# Designing a minibinder against Anaeromyxobacter 3-dehydroquinate dehydratase

The target is 3-dehydroquinate dehydratase from Anaeromyxobacter, an enzyme of the shikimate pathway. The site consists of a short strand, the loops around it and the face of a neighbouring helix.

Target sequence: MILLVNGPNLNLLGEREPEIYGSDTLDDVERSVRETCAGYGLEVAAFQSNSEGAILDFLQEHRREAQGVILNPGALTHTSRALPDCLRALPCPTIEVHISNIHAREPWRHESFVAPAAAGQIVGLGVAGYHYAALHLCALLAAHAARKPAARHAPTAPPGAAAGGEPELEPAEAVPVDANARGDYEP

Starting binder, 89 residues: SRRERREVRNVLAALFPDSDPDVAREQIRAAERGENADLKREAERGPELYNTATIRFFFDDGTTVTARLAWPKDGSGPPAIVEVTIEPR

Structure prediction before any mutation:
Amino acid sequence: MILLVNGPNLNLLGEREPEIYGSDTLDDVERSVRETCAGYGLEVAAFQSNSEGAILDFLQEHRREAQGVILNPGALTHTSRALPDCLRALPCPTIEVHISNIHAREPWRHESFVAPAAAGQIVGLGVAGYHYAALHLCALLAAHAARKPAARHAPTAPPGAAAGGEPELEPAEAVPVDANARGDYEP
Amino acid sequence: SRRERREVRNVLAALFPDSDPDVAREQIRAAERGENADLKREAERGPELYNTATIRFFFDDGTTVTARLAWPKDGSGPPAIVEVTIEPR
């Protein structure tokens, strides 16, 4: 099971200024991640909250069943010490995601308290960043299974989604970047 | 390590047509040779004209691999890897 977790204000995605954030909603993001993970036989549990405590509770509630975490912490990225401690307690990798390129913004956005507890970080690819985070987790799980003798616990990725057979991405002229992936925009 | 580089290449392959790892490998090598230095400078000088993205890999041995991408907002060119850095512990 993959945990898809979105922090403060991400419930507003797609609601206003579509030329800045695009028209994709958080429901659209969730559907995209479910489709990607389904190609690998992985279920998704999605959660969004403006409350740090609620996010921590959700992560802890699912800690024994989680095989990976996709986390866009929003502003908690720069303020929360509790999140990285929680992620380190999980038995699975986390990929940190940001819709905008936070490294191309103000210097205070460059620091992530989450990154030291993550296996990877993806910024600036818009909502497509969530899809790539799911693929990254699948690659990590496949590599982990190849090290274990005798068996894999999860099914082998479908032929169309296996190593070398990545999801059919529609490269819309570029990395699938919608209007909300325009550099200096926040999550 | 060779395993870490293979993992980076395989993950980055999804950014390119047909998710071809050999295209990703050449993009990484081209960036290491500085072949996209003009695109990198243009993106740094004109953030209103270019998209940028960063993908980081944090390996258990403490190694961090960072791939930086840039491409024009007007769609006149595809995403390219403009820099790859490796930071050991």

The structures are models, and every effect on binding described here comes from calculation rather than experiment.

At the start, the binder's first strand pairs with the target through backbone hydrogen bonds, from binder T54, R56 and F58 to target V123, Q121 and A119 respectively. The binder's first helix rests against target Y132 and H136. Each design adds mutations to the parent, meaning the best binder so far, and is compared with it.

## The first helix and the paired strand

If N10D and S19L are introduced, the predicted verdict is weaker binding. Neither binder position, one in the first helix and one in a loop, holds a steady target contact before or after. The binder shifts and its A14 leaves target Y132, but the contacts don't reveal why.

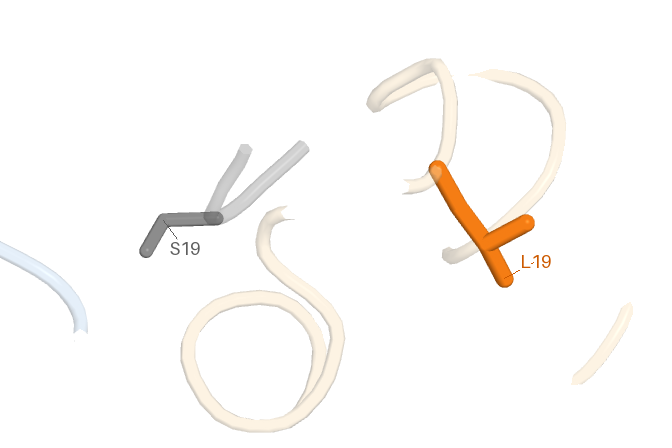
S19L with the old binder overlaid on the new pose (old side chain gray, new orange, target residues blue in all close-ups), with no target residue near enough to draw. Here and below, any dashes link polar atoms that lie close in one sampled model; the description keeps to bonds found in a majority of the models.

Next comes A53L with F58V, a large predicted regression from the parent. In the parent's strand, A53 sits against target G124 and L125, while F58 spreads over A115 and A118 through Q121. The variant cannot be placed reliably, so its contacts are unknown. Leucine may crowd a spot that fits a methyl group, though the smaller side chain at 58 could also contribute.

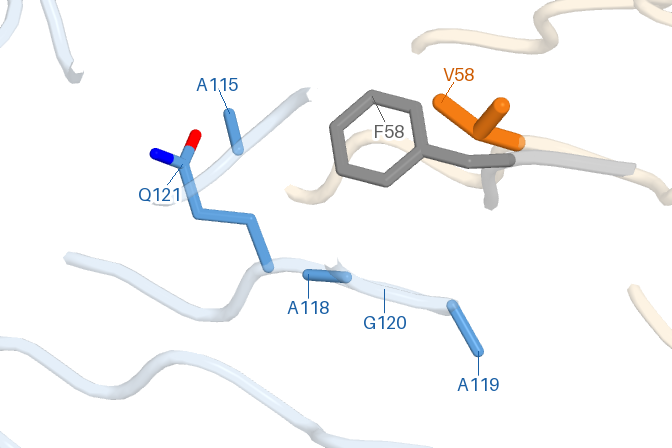
F58V overlaid on the parent's pose, beside target A115 and A118 through Q121.

For the D18H and T52Q design, the computed verdict is a badly impaired binder. T52 hydrogen-bonds to target N101 through both backbone and side chain, whereas glutamine only grazes N101, V123 and G124 as the binder shifts. Loop position 18 has no steady contact either way. The lost bonds are the likelier cause, since glutamine carries its polar group farther out than threonine does.

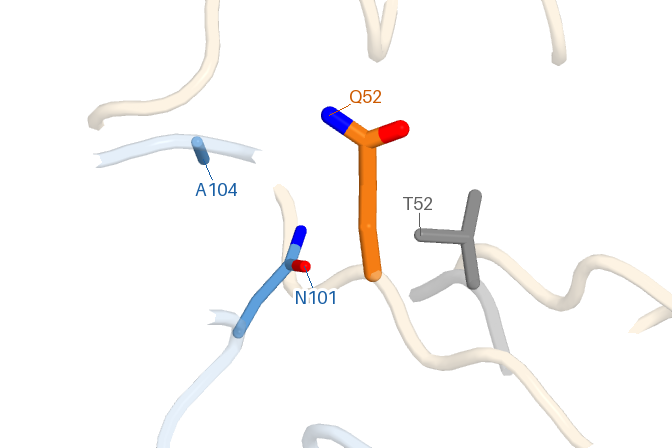
T52Q beside target N101 and A104.

With V11L and L15Y in place, the binder is expected to bind less well. On the first helix, position 11 still meets target H136, and position 15 keeps Y132 and adds I122. The binder also moves, so two larger side chains may be displacing the helix more than the extra contact is worth.

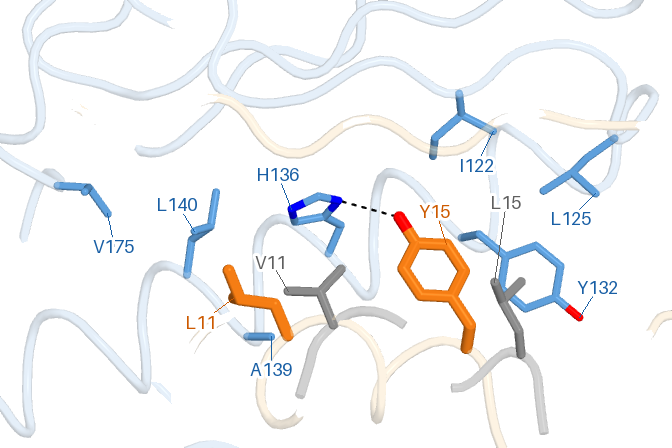
L15Y and V11L among target residues including I122, Y132 and H136.

Basically, T52Y with F58W pushes predicted binding far down. Tyrosine at 52 loses the bonds to target N101, just as glutamine does. Tryptophan at 58 keeps the backbone bond to A119 but loses A115, and in the shifted pose binder R56 no longer packs against Q121. Both ends of the strand are disturbed, so neither mutation can take sole blame.

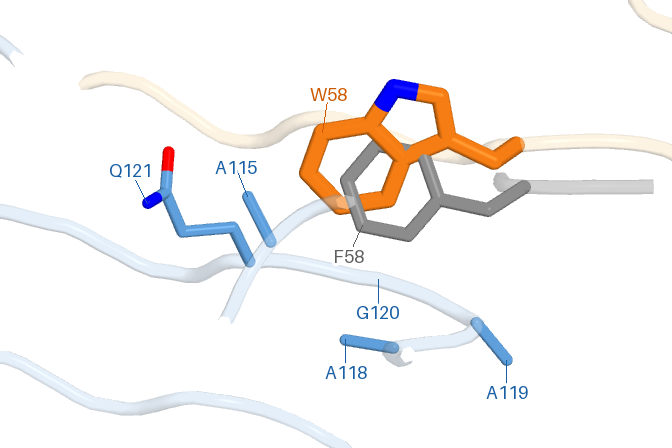
F58W beside target A115 and A118 through Q121.

L15I and P79F leave predicted affinity about where it was. Isoleucine, the same size as leucine and similarly hydrophobic, still rests on target Y132. The new phenylalanine, in a binder loop, only brushes L125. The pose shifts with little new packing, and the parent stays.

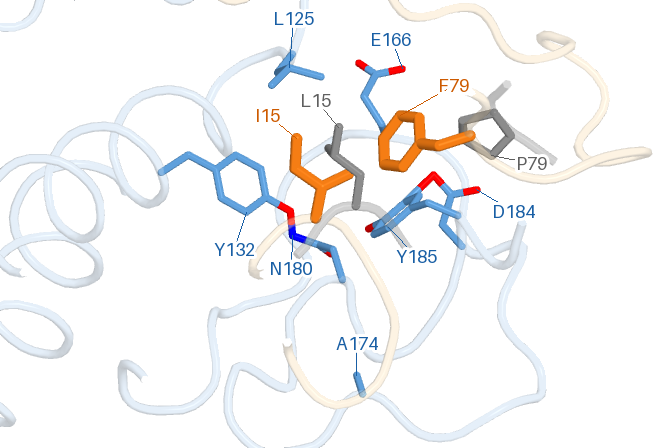
L15I and P79F, with target residues including L125 and Y132.

## The helix face and its surroundings

If R3K and D18K go in, the forecast is much weaker binding. The first helix loses a close approach of like charges, between binder R3 and target R147, and K18 reaches E168 and L169 in the target's tail. Both changes sound electrostatically helpful, so the contacts don't explain the drop, although the binder does shift.

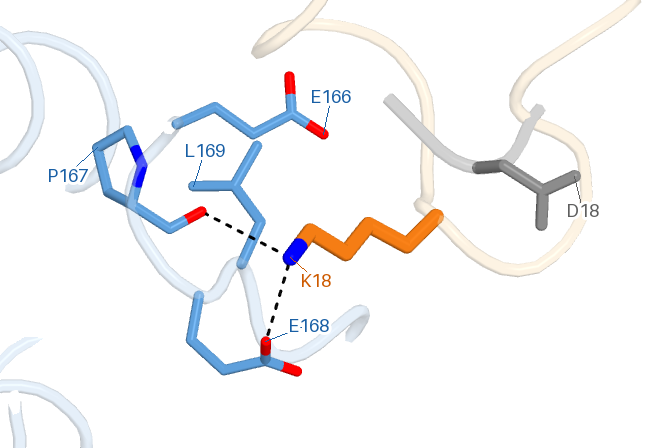
D18K beside target E166, P167, E168 and L169.

Next comes E7L with I86E, a predicted improvement on the parent. E7, in the first helix, hardly reaches target H136 and L140, while leucine settles against A139 and L140. Binder R3 also gains packing against R147. Position 86, in the third strand, makes no steady contact either way. Replacing a charge with a hydrophobic side chain beside a nonpolar patch is the plausible gain, though it is not tested alone. This design becomes the parent.

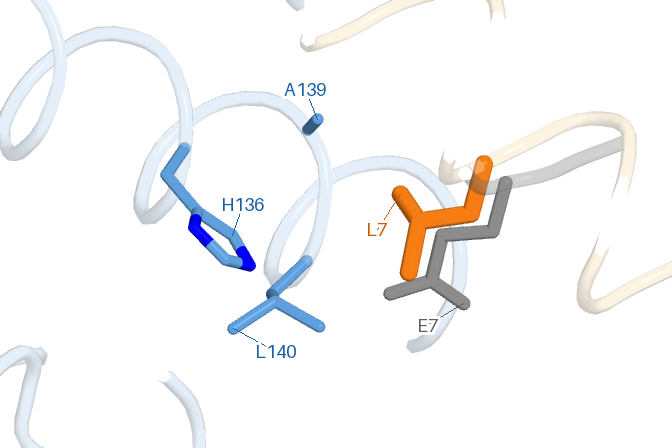
E7L beside target H136, A139 and L140.

For F57D with F58Y, the computed verdict is a roughly equivalent binder. Y58 preserves the contacts of phenylalanine, but D57 gives up target H136 and only skims A119 and G120. As the binder moves, its L7 trades A139 for I95, G120 and Q121, and its R3 leaves R147. Gains and losses may cancel, and the parent is kept.

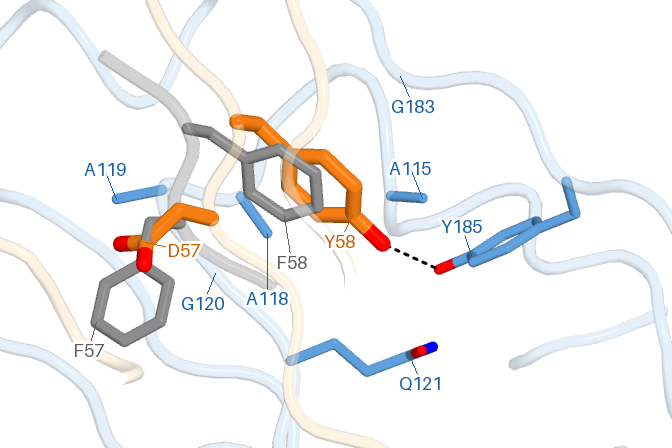
F58Y and F57D, with target residues including A115 and A118 through Q121.

## Along the strand

With N51F and T52S in place, the binder is expected to bind worse. Serine keeps a side-chain hydrogen bond to target N101, but the backbone bond goes. F51 loses the faint contacts that asparagine makes with the target's tail, and binder R3 and P79 lose their packing on R147 and V177. The drop is milder than in the designs with glutamine or tyrosine at 52, which fits a preference for a small hydroxyl side chain.

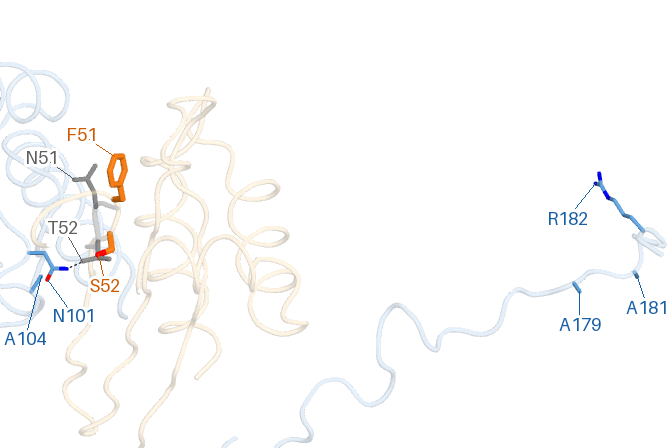
T52S and N51F beside target N101, A104, A179, A181 and R182.

Basically, L15I with T54V pushes predicted binding up. In this parent, T54 offers only its backbone bond to target V123. Valine keeps that bond and packs against H103 and V123, while I15 stays on Y132. The binder shifts, shedding packing against R147 and V177. L15I made little difference alongside P79F, so removing the hydroxyl at 54 may be what helps, though the parents differ. Both mutations are carried forward.

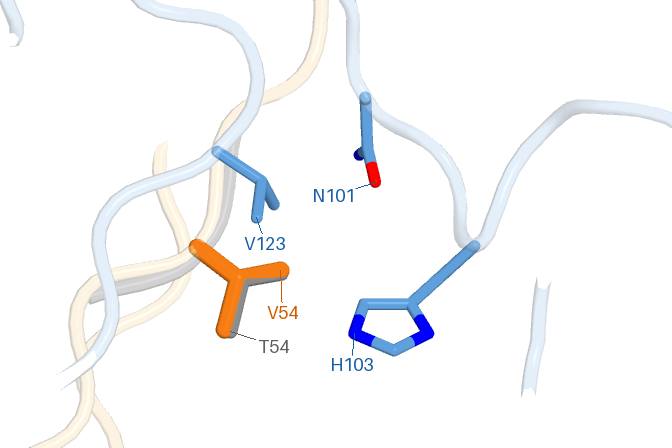
T54V beside target N101, H103 and V123.

A53E and R89K make the binder far less potent in the prediction. No dependable pose emerges. The parent's R89, at the binder's C terminus, only grazes target A115 and P116, whereas A53 lies right against G124 and L125. Both designs that enlarge 53 lose the pose, which suggests there is little room there, and glutamate would also bring a charge onto a nonpolar surface.

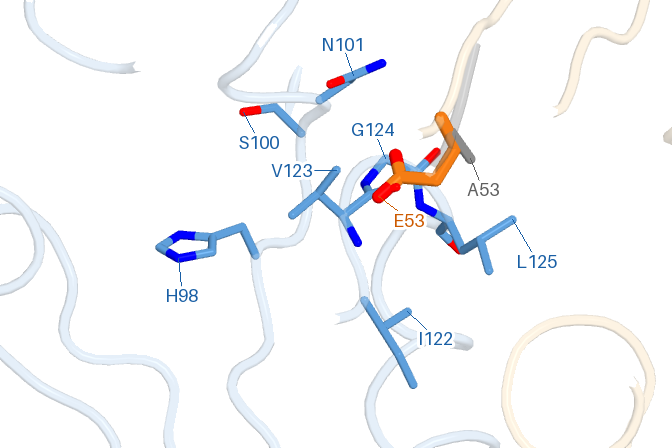
A53E overlaid on the parent's pose, with target residues including N101, V123, G124 and L125.

If I55M and F58I are introduced, the predicted verdict is little change, so the parent stands. Methionine covers target I122 and L125 as isoleucine does. In the shifted pose, I58 packs only against A119 but holds its backbone bond. The aromatic ring therefore seems dispensable here, which casts more suspicion on A53L in the earlier pairing with F58V.

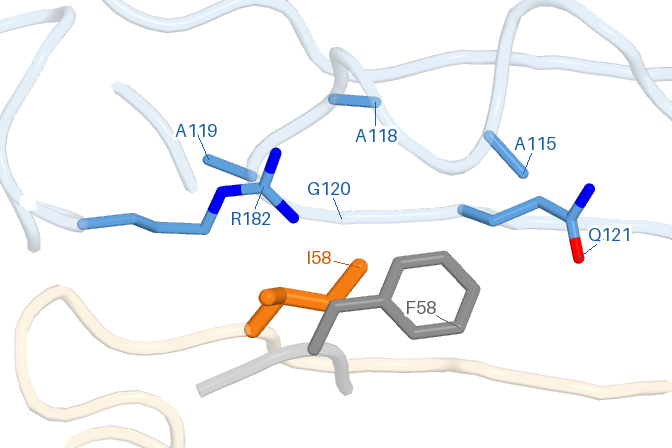
F58I, with target residues including A115 and A118 through Q121.

Next comes I55L with W71F, a predicted step back from the parent. L55 still meets target I122 and L125, and F71, on the binder's second strand, still meets L125. The binder shifts, but unchanged partners leave the loss unexplained. A smaller ring or different branching might fit less snugly around L125.

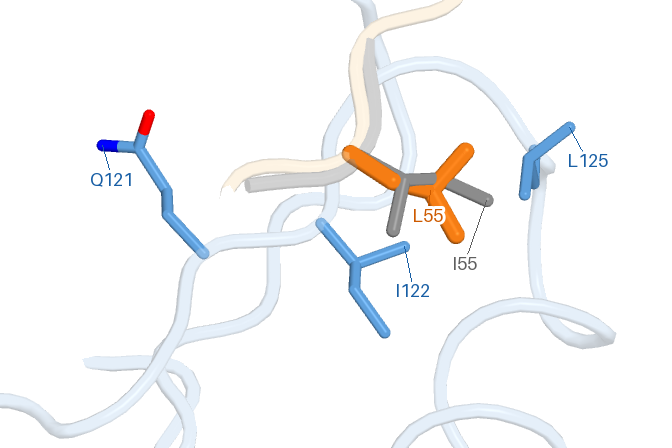
I55L with the old binder overlaid on the new pose, beside target Q121, I122 and L125.

For V54A with V65I, the computed verdict is an improved binder. Alanine gives up valine's packing against target H103 and V123 and keeps the backbone bond to V123. Position 65, in the second strand, has no steady target contact in either form. The pose shifts, so a smaller residue may let the strands settle together, or I65 may act through the binder's own fold. Side-chain packing at 54 looks optional. This design is the new parent.

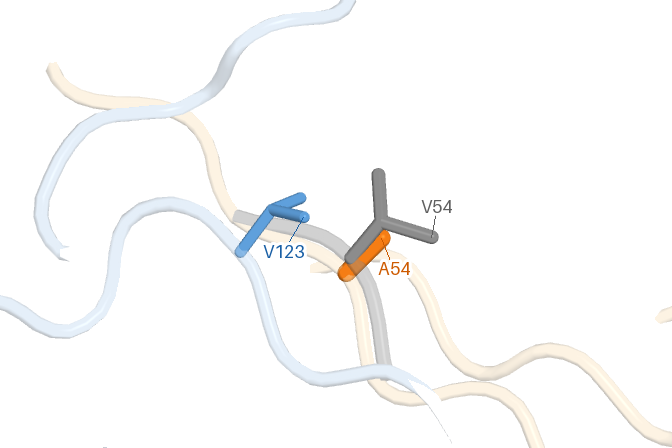
V54A with the old binder overlaid on the new pose, beside target V123.

With N10V and R56Q in place, the binder is expected to bind much worse. R56 packs along target Q121 and hydrogen-bonds to it through its side chain, while glutamine retains only the backbone pairing. The binder moves, and its R89 loses a bond to the backbone of P116. Position 10 still has no steady contact, so losing arginine's reach is the more direct explanation, though an indirect effect of N10V remains possible.

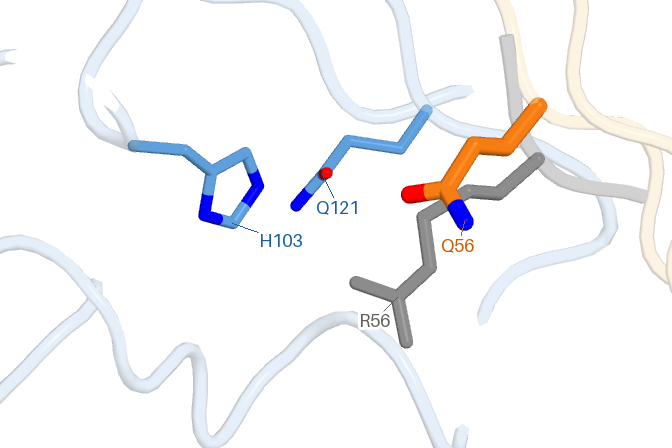
R56Q beside target H103 and Q121.

## The binder's periphery

Basically, S19D with E35D moves predicted binding almost nowhere. As the pose shifts, binder loop position 19 swaps a glancing contact with target E173 for one with E168. Position 35, in the third helix, makes no steady contact before or after. Neither seems to engage the site enough to matter, and the parent is retained.

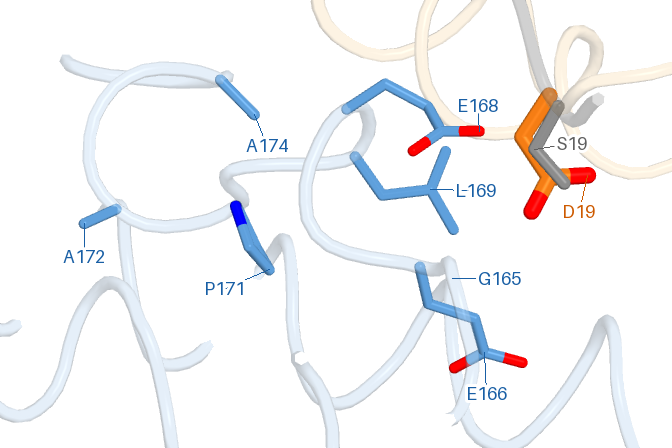
S19D near target tail residues including E166, E168 and L169.

## What this target wants

The best design is the one made with V54A and V65I. Relative to the start it carries E7L, L15I, T54A, V65I and I86E, and it is predicted to bind far better, with a confidently modelled interface.

Final sequence: SRRERRLVRNVLAAIFPDSDPDVAREQIRAAERGENADLKREAERGPELYNTAAIRFFFDDGTTITARLAWPKDGSGPPAIVEVTEEPR

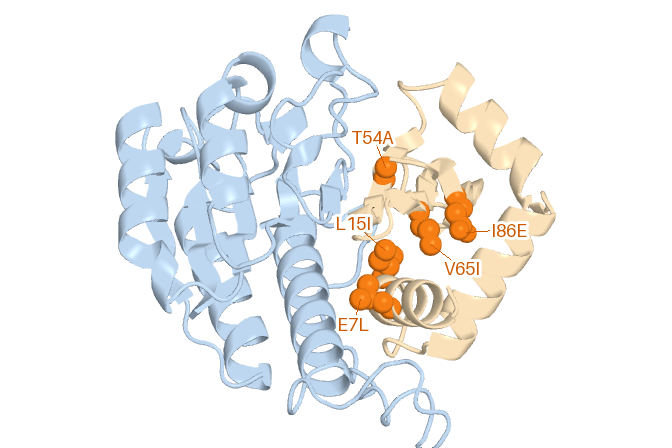
The final complex, with the target pale blue, the binder pale orange and side chains that differ from the start as orange spheres.

The predictions favor a binder strand paired with target A119, Q121 and V123. Along it, they favor threonine at binder position 52 for target N101, alanine at 53 against G124 and L125, a small nonpolar residue at 54, and arginine at 56 along Q121. Isoleucine or methionine at 55 covers target I122 and L125, with binder W71 also on L125. Position 58 appears more forgiving, accepting phenylalanine, tyrosine or isoleucine, and the ring at 57 can be lost when the pose adjusts. Binder R89 adds hydrogen bonds to the target's backbone at A115, P116 and A118.

On the binder's first helix, the predictions favor modest hydrophobic side chains: L7 against target A139 and L140, V11 against H136, and A14 and I15 against Y132.

They disfavor enlarging binder positions 52 or 53, replacing R56 with glutamine, enlarging 11 and 15 together, and combining I55L with W71F. Reaching toward the target's tail brings no predicted gain in these designs. Because the mutations come in pairs, each single-position preference remains an inference.